Nanobody design against an acyl carrier protein from an unclassified Paenibacillus

Target sequence: MDHNKIDSVLKPILLEVMREGTNIDEIREDTDLINDLALDSILIVNLFAELEEEFRISIRAKDLEQPILKEYRYLKQFVMEKISDDDGMAD

Starting nanobody, numbered sequentially along the chain: QVQLQESGGGLVQPGGSLRLSCAASGSTIGGNLVGWYRQAPGKQREPVAISVSASRQLYAEPVKGRFTISRDNAQNKVYLQMNSLKPEDTAVYYCWLLVLSPYEQSWGQGTQVTVSS

Here is the predicted structure of the unmutated complex.
């Protein structure tokens, strides 16, 4: 999946979950999800649910070893990696 | 300075139970992610259970149905109830806190859990 295609799906999910007055154009690669978009632990639960539903992935405890909630680029990389891993893994 | 202090480890027979506690100071667990990791001899440290919030907990596959994470935000503590313990659960268990702002992880010193006949 290329970066432009992932952005077109992932950024709208972030805007829906955050419910801030943030425009999609304000989300940049280095956007701080916590401080710039006001992501908190309640919204993180909603974000995880939306990501799992949209991308058909499972977010697991080991995934939180990486700073996937710090910046937009790290969240995007995580989603791209999970899509690839789920393609290759059996439950 | 964030400090995490584990307790409740020990020696237990297979099939037994233990409850680990972690007391946090220097930051609150409320509004942050908190959990437990473990490291067996000769192995990499691995996640066991993470509480994202009061409503969402994540468990490693080998412990699902046997371990339960809970938190007490008022006392600033997190717990791990470990039931149906197996020899492969033998490890040092570490409390873990991810403070969201500023984005920073902290670790406890660890408590030994040994499951043996």
């Amino acid at each position: 999946m290329d970066h432009n295609k992932i952005d077109s799906v992932l950024k709208p999910i972030l805007l829906e979950v955050m419910r801030e007055g943030t425009n999609i154009d304000e989300i940049r690669e280095d956007t701080d999800l916590i401080n710039d978009l006001a992501l908190d632990s309640i919204l993180i639960v909603n974000l995880f649910a939306e990501l799992e539903e949209e991308f058909r992935i499972s977010i697991r405890a080991k995934d939180l070893e990486q700073p996937i909630l710090k910046e937009y680029r790290y969240l995007k990389q995580f989603v791209m990696e999970k899509i690839s891993d789920d393609d290759g893994m059996a439950d | 300075q964030v400090q995490l202090q584990e307790s409740g480890g020990g020696l237990v027979q297979p099939g037994g139970s233990l409850r680990l506690s972690c007391a946090a100071s220097g930051s609150t667990i409320g509004g942050n992610l908190v959990g437990w990791y473990r490291q067996a001899p000769g192995k990499q440290r691995e996640p066991v259970a993470i509480s994202v919030s009061a409503s969402r907990q994540l468990y490693a596959e080998p412990v699902k149905g046997r371990f339960t994470i809970s938190r007490d935000n008022a006392q600033n503590k997190v717990y791990l109830q470990m039931n149906s313990l197996k020899p492969e659960d033998t490890a040092v268990y570490y409390c873990w806190l991810l403070v969201l702002s500023p984005y920073e992880q902290s670790w406890g010193q660890g408590t030994q859990v040994t499951v043996s006949s």

All structures here are computer models of the target with its binder, and the binding outcomes are predictions drawn from them.

1. With the starting binder as the reference, what happens on mutating leucine 100 to glycine in CDR3? The result is a large predicted loss. Leu100 rests against the target's Ile34 and Ile44, whereas the glycine variant has no reliable pose. Removing the side chain probably leaves this hydrophobic patch uncovered.

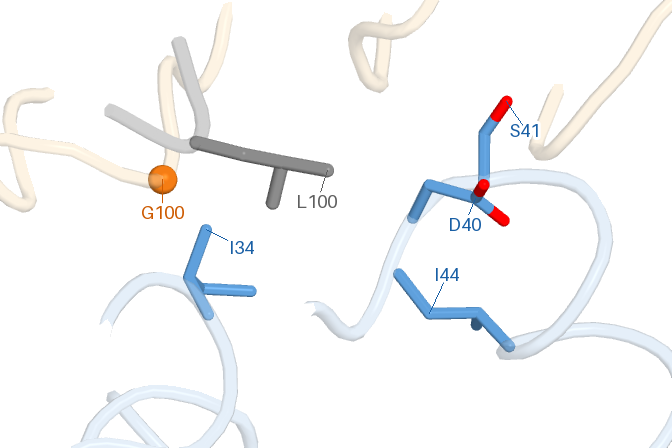
Leucine 100 to glycine, overlaid on the reference pose near target Ile34 and Ile44, with the old side chain gray, the new residue orange and target residues blue. Dashes in these pictures mark polar contacts in a single prediction; some don't hold up in repeat predictions, and the text doesn't count them.

2. How does the binder fare with leucine 100 to isoleucine plus tyrosine 103 to aspartate, both in CDR3? The pair is predicted to weaken binding greatly. In the reference, Tyr103 lies against target Pro67, Leu69 and Lys70, but the variant cannot be placed with confidence. Isoleucine alters shape and aspartate swaps a ring for a charge, and their effects cannot be separated.

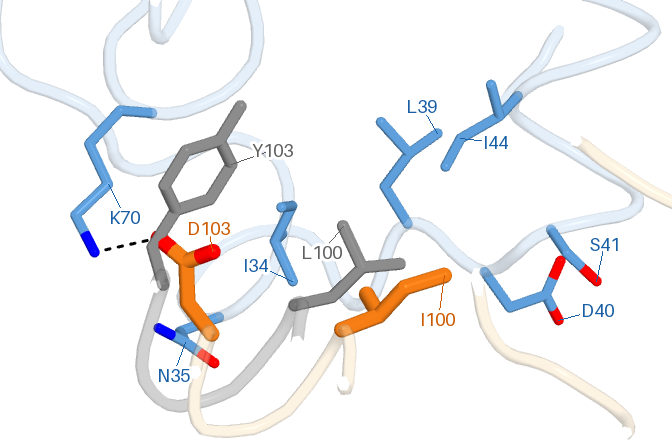
Leucine 100 to isoleucine and tyrosine 103 to aspartate, with target Ile34, Ile44 and Lys70.

3. What about tyrosine 103 to serine alone? A large loss is predicted, and no dependable pose emerges. Serine keeps a hydroxyl but is presumably too short to cover the target's Pro67, Leu69 and Lys70.

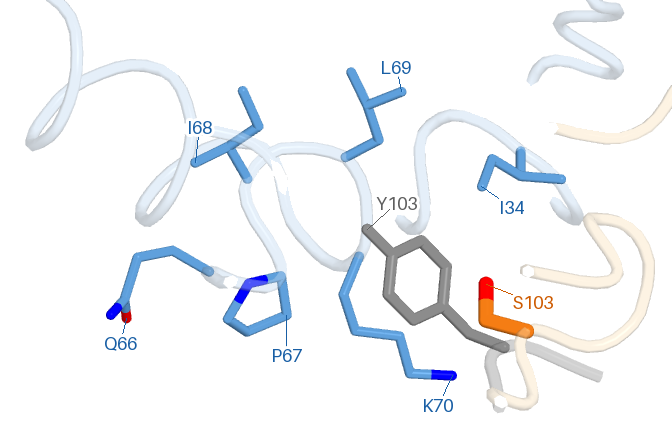
Tyrosine 103 to serine, with target Pro67, Leu69 and Lys70.

4. What follows from tryptophan 96 to tyrosine, at the base of CDR3? Predicted binding is about unchanged, so the reference stays. Either ring only grazes target Leu64, which may explain the tolerance. The binder's Leu33 newly settles against Leu64, without evident benefit.

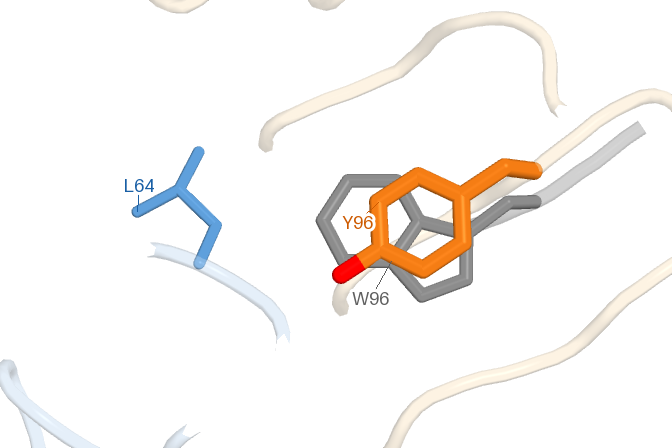
Tryptophan 96 to tyrosine, with target Leu64.

5. How does tyrosine 103 to histidine compare? It is predicted to weaken binding sharply, and the pose becomes uncertain. Histidine's smaller, more polar ring apparently cannot replace tyrosine against target Pro67 and Leu69.

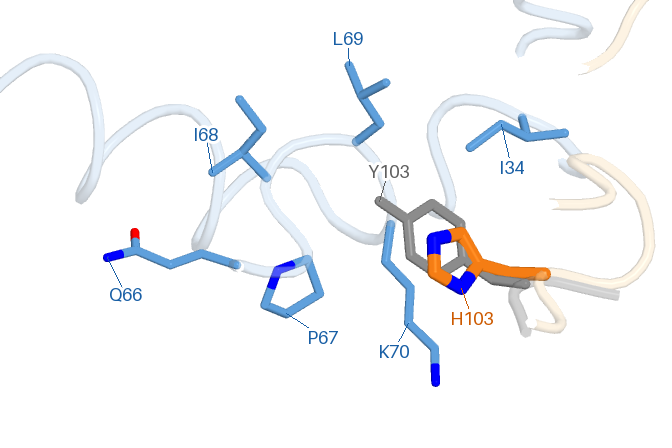
Tyrosine 103 to histidine, with target Pro67, Leu69 and Lys70.

6. What does glycine 31 to phenylalanine do in CDR1? It brings a predicted loss. Gly31 brushes target Ser41, and phenylalanine merely brushes Ser41 and Ile42. These light contacts do not explain the loss, though the loop may need glycine's flexibility.

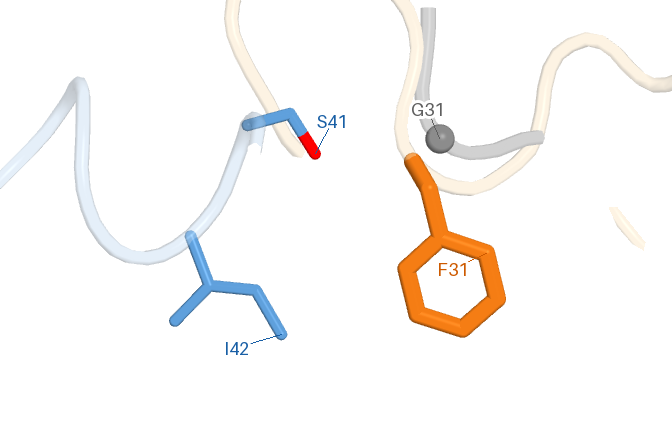
Glycine 31 to phenylalanine, with target Ser41 and Ile42.

7. Where does leucine 100 to aspartate lead? It leads to a large predicted loss, with no trustworthy pose. A carboxylate is poorly suited to the target's Ile34 and Ile44. Together with the glycine result, this suggests that the reference needs nonpolar bulk here.

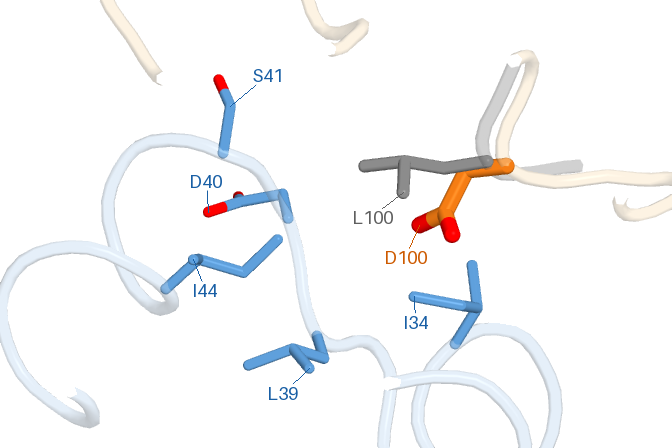
Leucine 100 to aspartate, overlaid on the reference pose, with target Ile34, Asp40 and Ile44.

8. What is the effect of arginine 56 to glutamate in CDR2? Binding is predicted to weaken greatly. Arg56 leans on target Val45 and forms a salt bridge with Glu52. The variant adopts a different pose, with Glu56 against target Pro67, possibly because Glu52 repels the new negative charge.

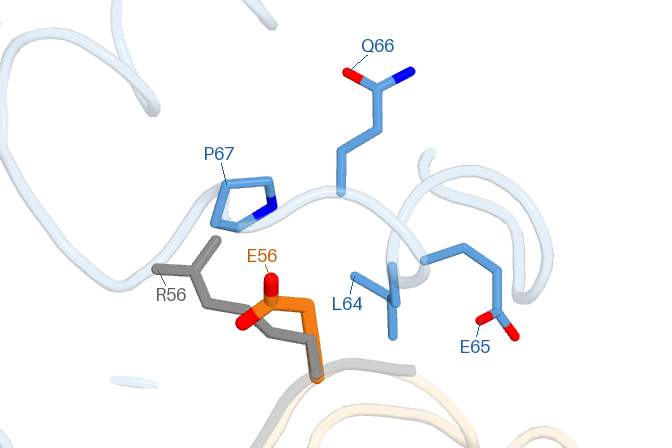
Arginine 56 to glutamate, with the old binder overlaid on the new pose near target Glu65 and Pro67.

9. And arginine 56 to serine? This is a predicted loss, though a milder one. Serine still meets target Val45, but the salt bridge goes, as does the binder's Val52 contact with target Phe48. A new hydrogen bond from binder Gln105 to the target's Glu65 backbone apparently fails to compensate.

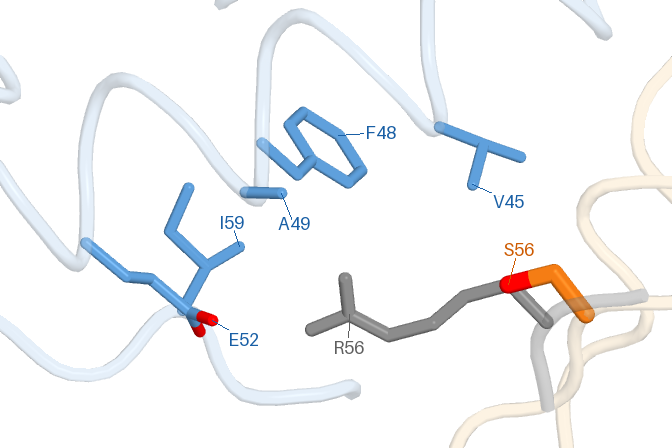
Arginine 56 to serine, with target Val45, Phe48 and Glu52.

10. What comes of leucine 33 to phenylalanine in CDR1? The mutation is predicted to strengthen binding, and the variant becomes the reference. Leu33 only skims target Ile44 and Leu64, while Phe33 presses against both and reaches Leu69. The larger ring seems to fill this hydrophobic space better, even though binder Leu100 gives up its contact with Ile44.

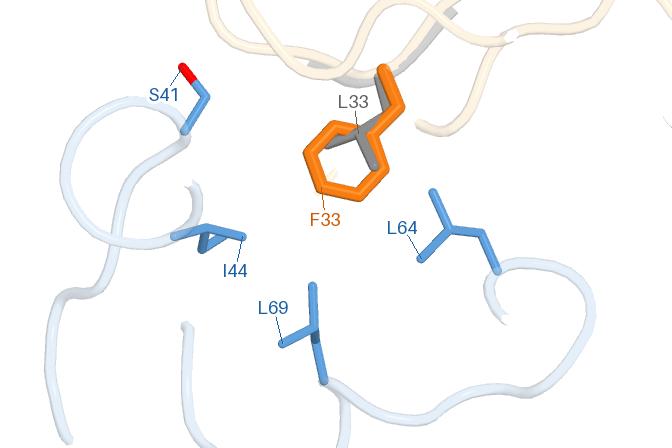
Leucine 33 to phenylalanine, with target Ile44, Leu64 and Leu69.

11. How does proline 102 to leucine in CDR3 turn out? It gives a predicted gain and joins Phe33 in the reference. Neither residue touches the target consistently, so the effect is probably indirect, perhaps through a freer loop. Binder Ser101 now hydrogen-bonds to target Asn35 through backbone instead of its earlier bond, binder Leu58 gains target Arg60, and binder Leu100 leaves target Ile34.

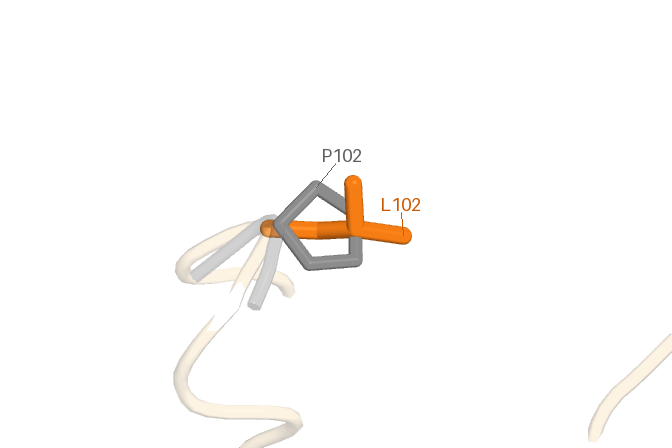
Proline 102 to leucine, with no target residue near enough to draw.

12. What if glycine 31 to aspartate is combined with arginine 56 to threonine? The predicted loss is large. Asp31 makes no lasting contact, and Thr56 keeps target Val45 but lacks the Glu52 salt bridge. Binder Val52 trades target Phe48 for Val45, binder Leu58 loses target Arg60, and binder Tyr103 adds hydrogen bonds to the target backbone at Gln66 and Ile68. Neither mutation can be singled out as the cause.

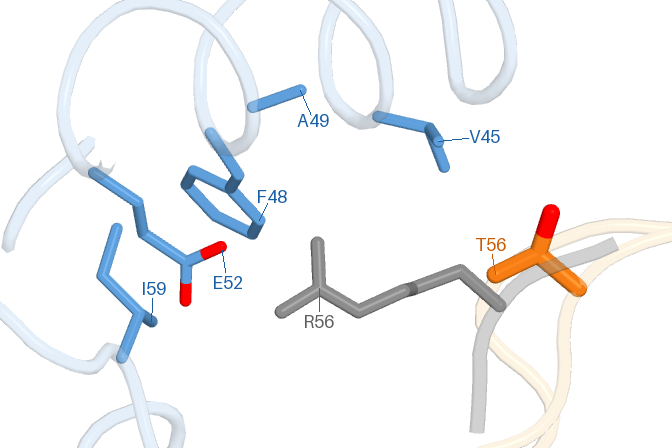
Arginine 56 to threonine, with target Val45, Phe48 and Glu52.

13. What happens with arginine 56 to tyrosine? Predicted binding holds roughly level, and Arg56 is kept. Tyrosine lies on target Val45 without a salt bridge, while binder Val52 and Leu58 lose target Phe48 and Arg60, respectively. The salt bridge therefore seems dispensable, perhaps because a large ring offers packing that serine cannot.

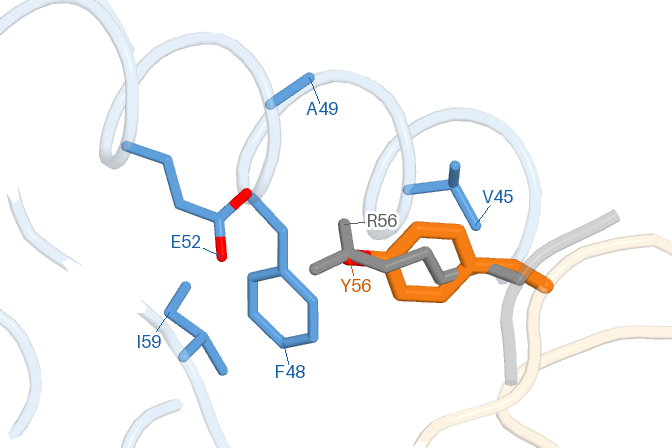
Arginine 56 to tyrosine, with target Val45, Phe48 and Glu52.

14. How does tyrosine 103 to arginine perform? It is predicted to weaken binding severely. In the current reference, Tyr103 both lies along target Pro67, Leu69 and Lys70 and hydrogen-bonds to the Leu69 backbone. Arginine yields no convincing pose, suggesting that length cannot substitute for the ring, especially with a positive charge near Lys70.

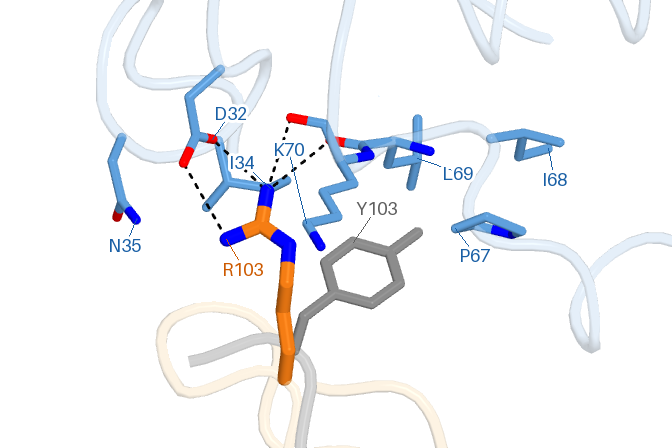
Tyrosine 103 to arginine, with target Pro67, Leu69 and Lys70.

15. And tyrosine 103 to glycine? The outcome is a large predicted loss. Gly103 retains none of tyrosine's steady contacts. Binder Phe33 shifts from target Leu69 to Phe48 and binder Leu100 regains target Ile34, but these adjustments seem unable to replace the missing side chain.

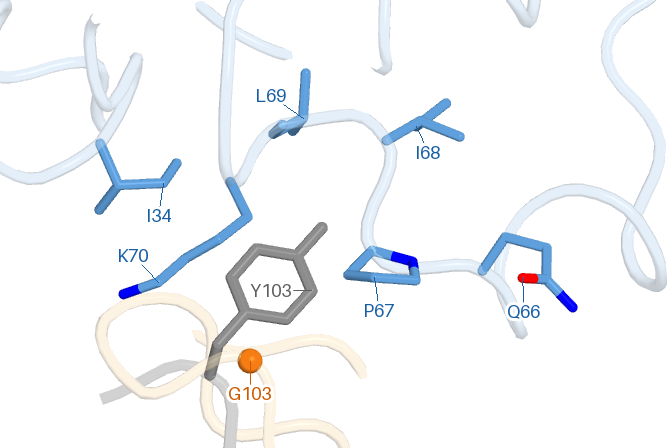
Tyrosine 103 to glycine, with target Pro67, Leu69 and Lys70.

16. What results from serine 53 to aspartate in CDR2 with serine 101 to valine in CDR3? Together they give a predicted gain, and both enter the reference. Asp53 keeps serine's contact with target Ser41 and adds a hydrogen bond to it, as suits a carboxylate beside a hydroxyl. Val101 preserves the backbone hydrogen bond to target Asn35, and binder Val52 picks up target Val45. The new bond may help, but neither mutation is tested alone.

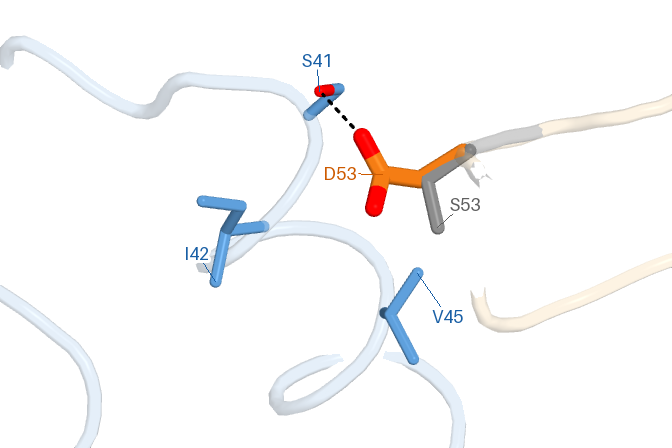
Serine 53 to aspartate, with target Ser41, Ile42 and Val45.

The best design carries Phe33, Asp53, Val101 and Leu102. It has a confidently modeled interface and a large predicted gain over the start.

Final sequence: QVQLQESGGGLVQPGGSLRLSCAASGSTIGGNFVGWYRQAPGKQREPVAISVDASRQLYAEPVKGRFTISRDNAQNKVYLQMNSLKPEDTAVYYCWLLVLVLYEQSWGQGTQVTVSS

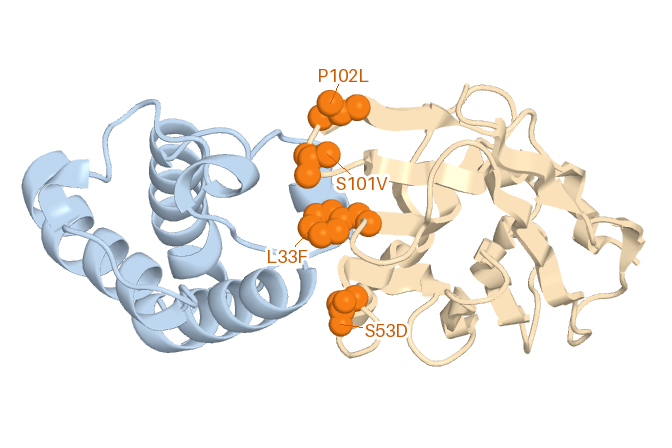
The final complex, with the target pale blue, the binder pale orange and the side chains that differ from the start as orange spheres.

The predictions favor a binder that covers the target's hydrophobic surface with aromatic side chains: Phe33 against Ile44, Leu64 and Leu69, and Tyr103 along Pro67, Leu69 and Lys70. Binder position 56 does best with a large residue over target Val45, either arginine paired with Glu52 or tyrosine. Leu102 is preferred to proline, and Asp53, bonded to target Ser41, is favored in combination with Val101.

The binder's Tyr37, Pro47, Ile50 and Leu58 cover the target's Arg60 to Glu65 stretch, and its Val52 meets target Val45 and Phe48, though none of these positions is varied. The predictions argue against replacing Tyr103, placing a small or acidic residue at 56, or putting phenylalanine at 31. They also disfavor glycine or aspartate at 100, although those rounds precede the loss of Leu100's packing contacts.